Researcher: Which surface of the target, an LprI N-terminal domain-containing protein from Pseudoalteromonas, does this nanobody cover?

The target sequence is MKRTNLMALSLLLAPSVHALDNLRDCSALESDHPEKAKKYIQCLDQNIELLKSSEQTWFQKLKLDIEKIQEDTGNTQLLPIIKRAASNQVNYMEDTCRWRYLHKMPNPTKAAIAYKTCEINLRKQNLETLKMPY

The starting nanobody is EVQLVESGGGLVQAGGSLRLSCAASGSIFYFYLMRWYRQAPGKQRELVASIRRSGSADYVDSVKGRFTISRDNAENTLYLQMNSLKPEDTAVYYCWDRDGEFSTKTYWGQGTQVTVSS

Computed backbone of the complex, before any changes:
Amino acid sequence: MKRTNLMALSLLLAPSVHALDNLRDCSALESDHPEKAKKYIQCLDQNIELLKSSEQTWFQKLKLDIEKIQEDTGNTQLLPIIKRAASNQVNYMEDTCRWRYLHKMPNPTKAAIAYKTCEINLRKQNLETLKMPY
Amino acid sequence: EVQLVESGGGLVQAGGSLRLSCAASGSIFYFYLMRWYRQAPGKQRELVASIRRSGSADYVDSVKGRFTISRDNAENTLYLQMNSLKPEDTAVYYCWDRDGEFSTKTYWGQGTQVTVSS
Repeated sequence: MKRTNLMALSLLLAPSVHALDNLRDCSALESDHPEKAKKYIQCLDQNIELLKSSEQTWFQKLKLDIEKIQEDTGNTQLLPIIKRAASNQVNYMEDTCRWRYLHKMPNPTKAAIAYKTCEINLRKQNLETLKMPY
Repeated sequence: EVQLVESGGGLVQAGGSLRLSCAASGSIFYFYLMRWYRQAPGKQRELVASIRRSGSADYVDSVKGRFTISRDNAENTLYLQMNSLKPEDTAVYYCWDRDGEFSTKTYWGQGTQVTVSS
């Protein structure tokens, strides 16, 4: 039980924290005081930009590796499928976060926070997928 | 880091056609909203056409039926097919992108000249 709980907690924390060393901890800025919401949103936006940068780096690495594999093997279907998967992941993320945004309307601050926290979570998941061995 | 690069501009006679392209470099993530703007000599920059990631497109009245905006999401590329060109279409054409539905981050290209002679 203790080992099972530690393994589950470690898996949830380790991928998020270890793989994303640059991310800021925004939790101290989250409060029920309205004046802190601006700084909290700025912190979320900084993390989104860091995640986008990391995703771009790992996708470029994947793209270059797959280009070499296609050149060596003649299997030219790999990169088109990978590009399509990346496009579908963006569509999935935006639709998934859109309903969370709408759920918080008409409060635009809460709606923006809901979308951005959803986006952060899904970009972390995508980054882990991009890092998978092959 | 993200750069938008327009191409396909040039000199064409009235009634002719051109196809503009805009490629994003430095990013492989697909932008949510993409647009073409143009700026004629002595005028303010104006919207020409918009397209969402879904493919849903909008046009200003002066280009409807003559211009077609399209995008290739997998290649992160934007197009403007311009048919039945008029001297009034002469302008520098700019690519513009917003990188998320609720993002404030936007990008501009450097522009490509389109000149339509009478």

Modeller: A helical face, with each chain numbered sequentially rather than by an antibody scheme. The binder's CDR1 lies near target Q56 and F59, CDR2 reaches V90 and E94, and CDR3 runs from E49 and K52 to R98, Y101 and Y115. All structures and binding changes here are computed, with no measurement to confirm them.

Researcher: Would S27Y, R52L and F102K together count as affinity-maturing?

Modeller: Yes, predicted affinity improves, and this becomes the working design. Binder S27 only brushed target Q56, whereas tyrosine rests against F59. K102 keeps phenylalanine's packing on target Y101 and Y115 and adds a backbone hydrogen bond with K116. Position 52 has no steady contact either way, but neighbouring R53 gains hydrogen bonds to target S87 and N91. No single replacement can take the credit.

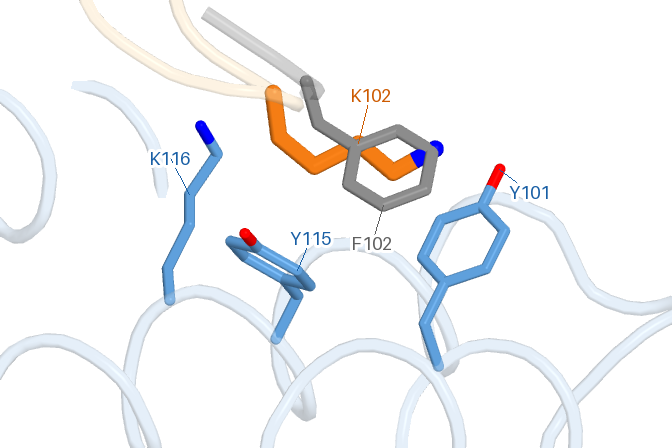
F102K, with the old side chain gray, the new one orange, and target Y101, Y115 and K116 blue. In every panel, a dashed line is a polar contact in that particular model; the description keeps to bonds found in a majority of the models.

Researcher: If we swap in R53N, D99W and K102Y, does the binder hold on any differently?

Modeller: Yes, it is predicted to lose much of its hold, and no reliable pose emerges. Binder R53 bonded to target S87 and N91, which the shorter asparagine may not reach. Tryptophan cannot reproduce D99's salt bridge to target K52, and K102 had lain against Y101 and Y115.

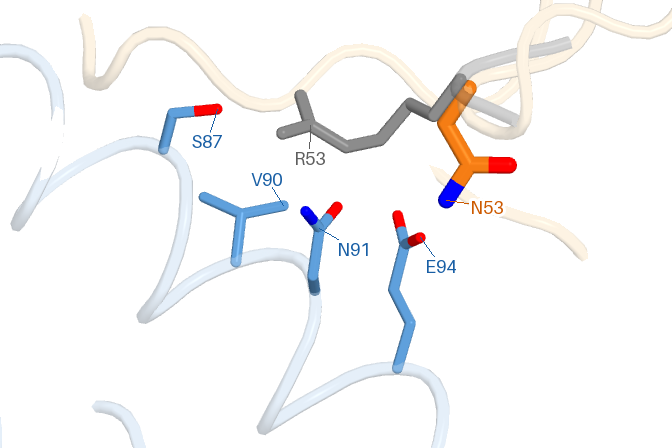
R53N laid onto the earlier pose, near target S87, V90, N91 and E94.

Researcher: What happens to binding with F29S?

Modeller: It is predicted to improve, so S29 joins the working design. The phenylalanine lay against target E55 and F59. Serine instead touches V90 and hydrogen-bonds to R123, while binder Y27 picks up E55 and Q56. A smaller residue may let CDR1 settle better, even though R53 loses its bonds to target S87 and N91.

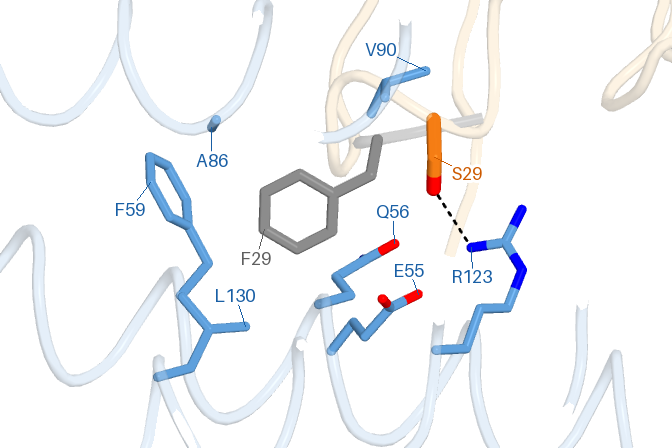
F29S among target E55, F59, V90 and R123.

Researcher: How does G26M, I28T and R53K stack up against the working design?

Modeller: Far behind in the prediction, with no trustworthy pose. Binder G26 grazed target Q56, I28 sat on A86, and R53 formed a salt bridge with E94. Threonine offers less nonpolar surface, and lysine keeps the charge without arginine's broad bonding group, but these effects can't be separated.

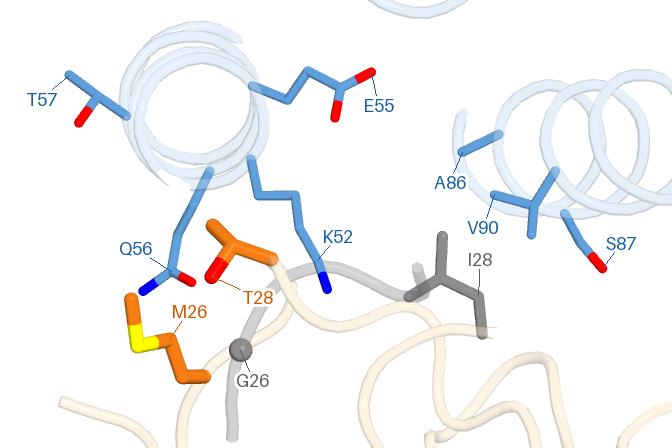
I28T and G26M laid onto the earlier pose, near target E55, Q56 and A86.

Researcher: Would Y30V, G100L and K105R mature affinity?

Modeller: No, predicted affinity erodes badly, and the pose is uncertain. Binder Y30 lay along target K52 and Q56 and bonded to the S53 backbone, probably beyond valine's reach. G100 had no steady contact, though leucine could stiffen CDR3. Arginine preserves the charge that K105 paired with target E49.

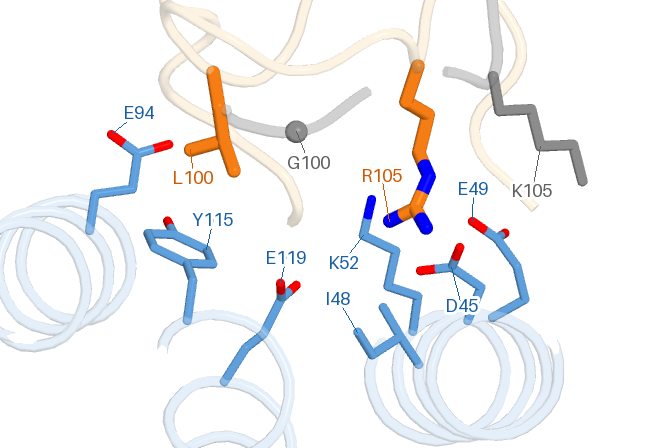
K105R and G100L near target E49, K52 and Y115.

Researcher: Does the hold change with G26V, Y32H and K102R?

Modeller: Yes, the modelled hold is better, and all three enter the working design. Binder H32 keeps tyrosine's packing on target E94 and adds a hydrogen bond, a natural pairing for histidine and a carboxylate. V26 still only skims Q56, and R102 repeats lysine's contacts. Binder Y27 shifts toward target Q60 and K63, hydrogen-bonding to Q60.

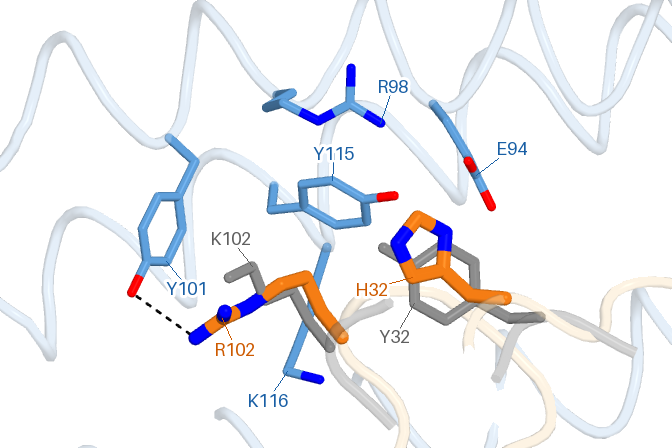
K102R and Y32H with target E94, Y101, Y115 and K116.

Researcher: What happens if we go back with R102K alone?

Modeller: Predicted binding is roughly unchanged, so R102 stays. Both long side chains lie against target Y101 and Y115, with the same backbone bond to K116. That suggests the previous gain came from position 26, position 32 or both.

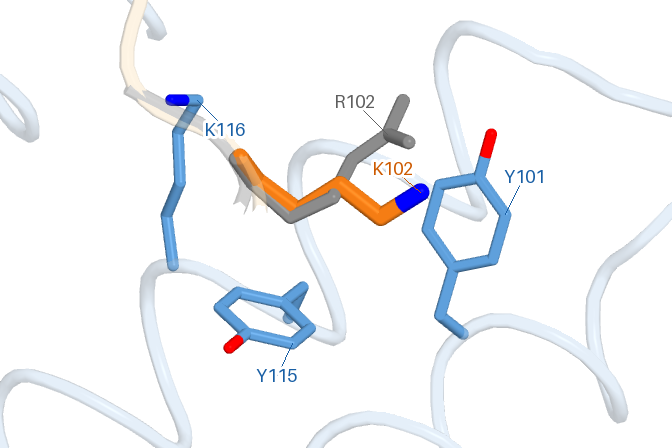
R102K beside target Y101, Y115 and K116.

Researcher: Where does Y27F stand against the working design?

Modeller: It is predicted to fall far behind, without a dependable pose. Binder Y27 covers target F59, Q60 and K63, hydrogen-bonds to Q60, and has a backbone bond with Q56. Phenylalanine lacks only the hydroxyl, so I infer that this group matters, probably through Q60.

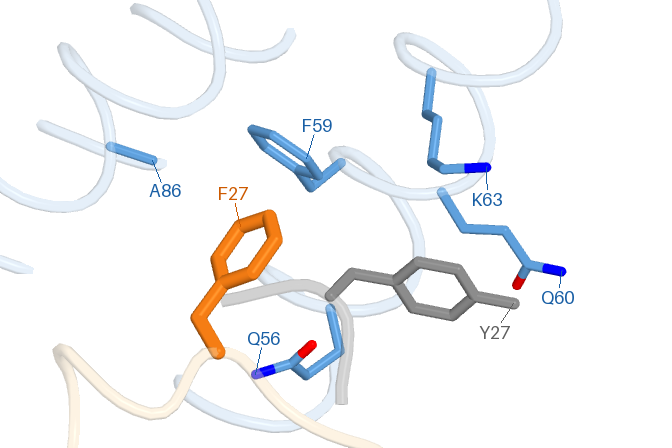
Y27F laid onto the earlier pose, by target Q56, F59, Q60 and K63.

Researcher: Is Y27F with R53K and E101D an affinity-maturing combination?

Modeller: No, computed affinity drops sharply, with no clear pose. In the working design, R53 again bonds to target S87 and N91, and E101 pairs with R98 and bonds to Y115. Aspartate may be too short for that, but Y27F alone could account for the loss.

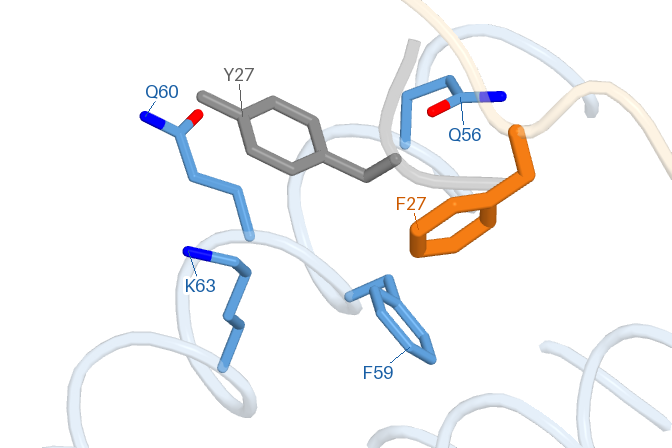
Y27F from this combination laid onto the earlier pose, near target F59, Q60 and K63.

Researcher: With Y27L, R53Y and D99G swapped in, does the binder hold differently?

Modeller: Yes, its expected hold is far weaker, and its placement is unresolved. Leucine cannot supply binder Y27's side-chain bond to target Q60, tyrosine puts a rigid ring where R53 reached S87 and N91, and glycine removes D99's salt bridge to K52.

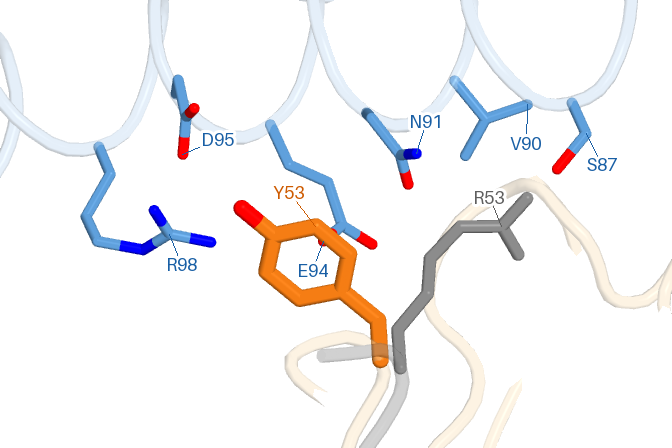
R53Y laid onto the earlier pose, near target S87, V90, N91 and E94.

Researcher: What do V26G, Y27S and R102H do to binding?

Modeller: It gets weaker in the prediction. Binder S27 keeps the bonds to target Q56 and Q60 and still touches F59, but no longer packs against Q60 or K63. Positions 26 and 102 keep their contacts, while I28 leaves target A86. Serine's hydroxyl may preserve part of tyrosine's role, though this step doesn't isolate it.

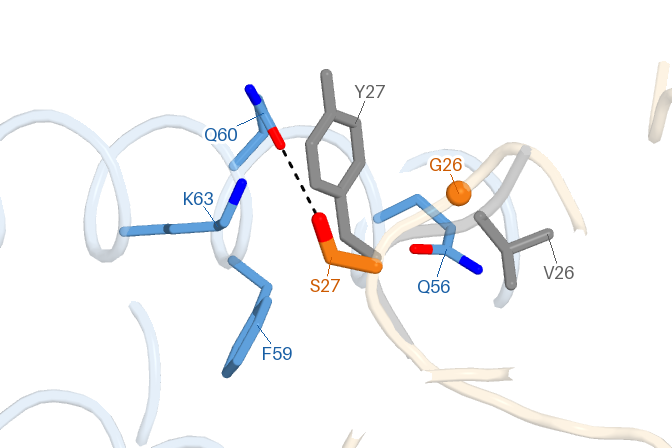
Y27S and V26G beside target Q56, F59, Q60 and K63.

Researcher: How does I28P, Y30L and R102Y compare with the working design?

Modeller: It trails by a wide predicted margin. Binder I28 nestled against target E55, F59 and A86, with a backbone bond to Q56. Proline, which has no backbone NH, merely touches Q56. Y30 bonded to target E55 and the K52 backbone, while leucine makes no lasting contact. Y102 keeps the packing but loses the bond to target K116, and Y27 lets go of Q60.

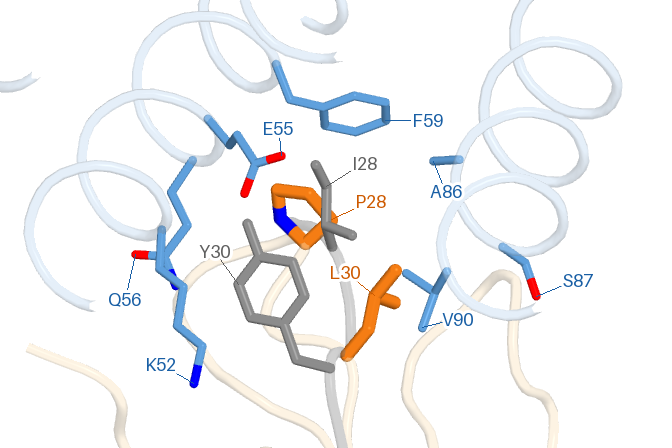
Y30L and I28P near target K52, E55, Q56, F59 and A86.

Researcher: Would Y27D, I28G and S29N mature affinity?

Modeller: No, modelled affinity erodes heavily. Binder D27 gains a salt bridge to target K63 but loses the Q56 and Q60 bonds. G28 gives up isoleucine's contacts, and Y30 detaches from target E55. N29 just grazes V90, as serine does in the working design.

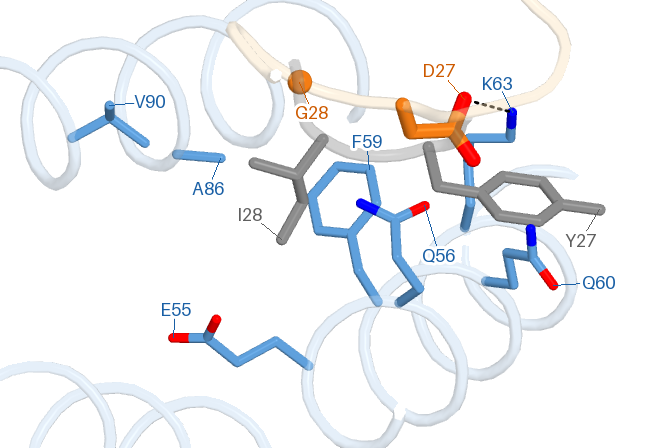
Y27D and I28G near target E55, F59, Q60 and K63.

Researcher: Does Y27D by itself alter the hold?

Modeller: Yes, it is predicted to loosen greatly, with no convincing pose. Although target K63 offers an opposite charge, a short carboxylate seems a poor substitute for a tyrosine spanning F59, Q60 and K63.

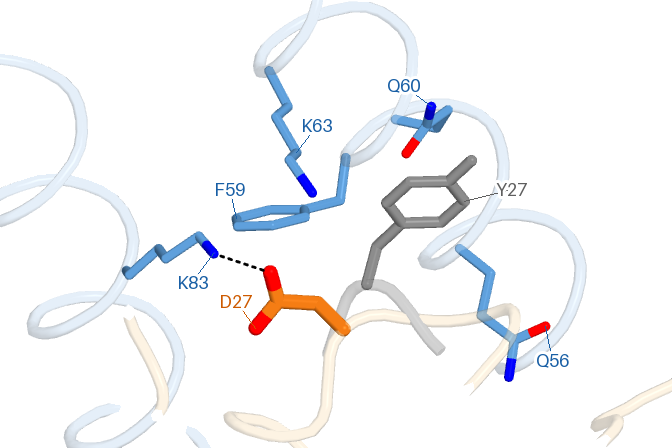
Y27D with target Q56, F59, Q60 and K63.

Researcher: What happens with Y27V, R53G and S103I?

Modeller: Predicted binding gets much weaker, and the pose is unsettled. Valine lacks binder Y27's ring and hydroxyl, and glycine removes the side chain that met target S87, V90 and N91. S103 only brushed target E49 and K52, so its contacts say little about isoleucine.

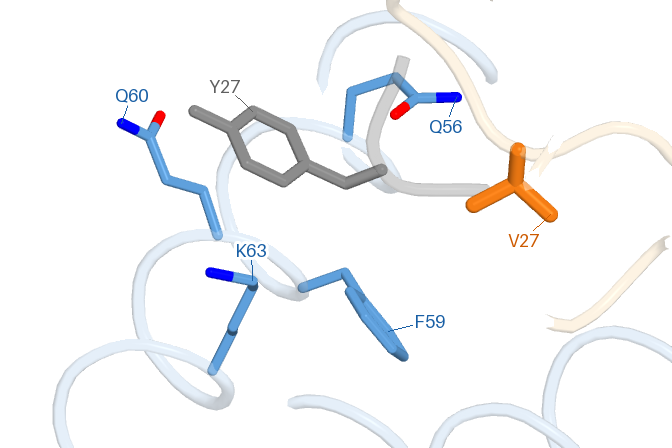
Y27V laid onto the earlier pose, near target F59, Q60 and K63.

Researcher: How does I28L, R53K and E101N stack up?

Modeller: Far behind the working design, by prediction, and without a credible pose. Leucine changes the shape that binder I28 fits against target F59 and A86. Lysine may not reproduce R53's bonds, and neutral asparagine cannot keep E101's salt bridge to target R98. Any of these could contribute.

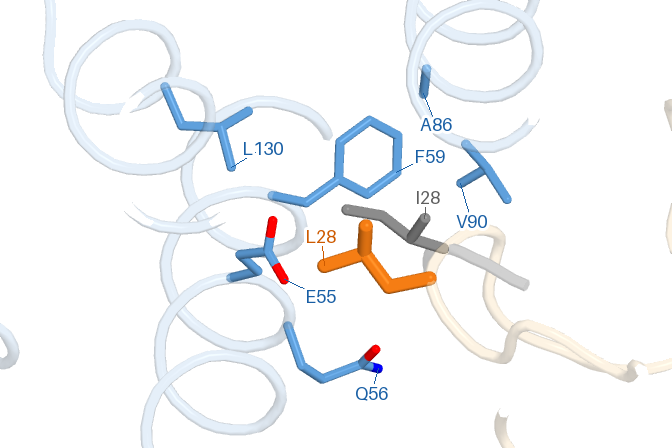
I28L among target E55, F59, A86 and V90.

Researcher: Would V26Y, I28F and Y30V be affinity-maturing?

Modeller: No, predicted affinity falls steeply. Binder Y26 now rests on target Q56, and F28 extends beyond isoleucine's patch to Q89, N126 and L130. But V30 touches only E94, abandoning tyrosine's site around K52 and E55, and Y27 loses Q60. The new packing apparently doesn't make up for those losses.

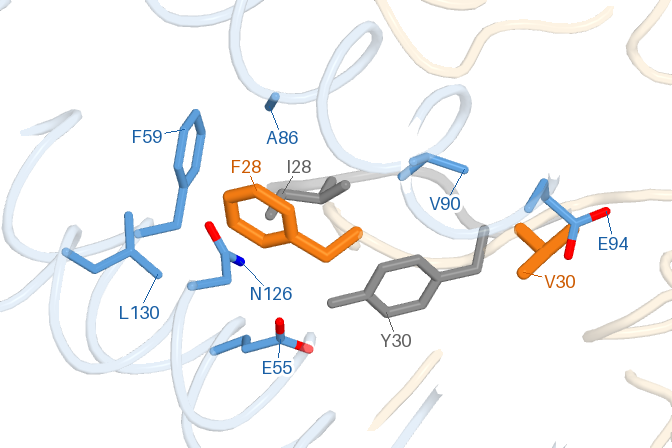
I28F and Y30V, with the old binder laid onto the new pose, near target E55, F59, E94 and L130.

Researcher: Which design is best overall, and what does this target want?

Modeller: The one carrying G26V, S27Y, F29S, Y32H, R52L and F102R. It is predicted to bind far better than the start, with moderate confidence in the interface.

Its sequence is EVQLVESGGGLVQAGGSLRLSCAASVYISYFHLMRWYRQAPGKQRELVASILRSGSADYVDSVKGRFTISRDNAENTLYLQMNSLKPEDTAVYYCWDRDGERSTKTYWGQGTQVTVSS

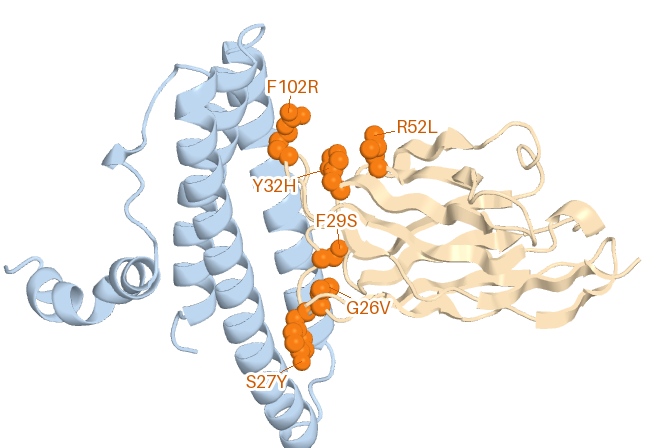
The final complex, with the target pale blue, the binder pale orange, and side chains that differ from the start as orange spheres.

Modeller: In CDR1, the predictions most clearly favor tyrosine at binder position 27, offering a ring and hydroxyl to target F59, Q60 and K63, and serine over phenylalanine at 29. They also favor keeping I28 against target F59 and A86, Y30 by K52 and E55, and H32 at E94.

Elsewhere, they favor binder R53 facing target S87 and N91, acidic D99 and E101 opposite K52 and R98, and either arginine or lysine at 102 along Y101 and Y115. Those preferences, like the ones at 28, 30 and 32, are less certain, because the alternatives with a different outcome always came alongside other replacements.

What the predictions disfavor is removing the hydroxyl at 27, putting an acid there, or trading CDR1's existing hydrogen bonds for more nonpolar bulk.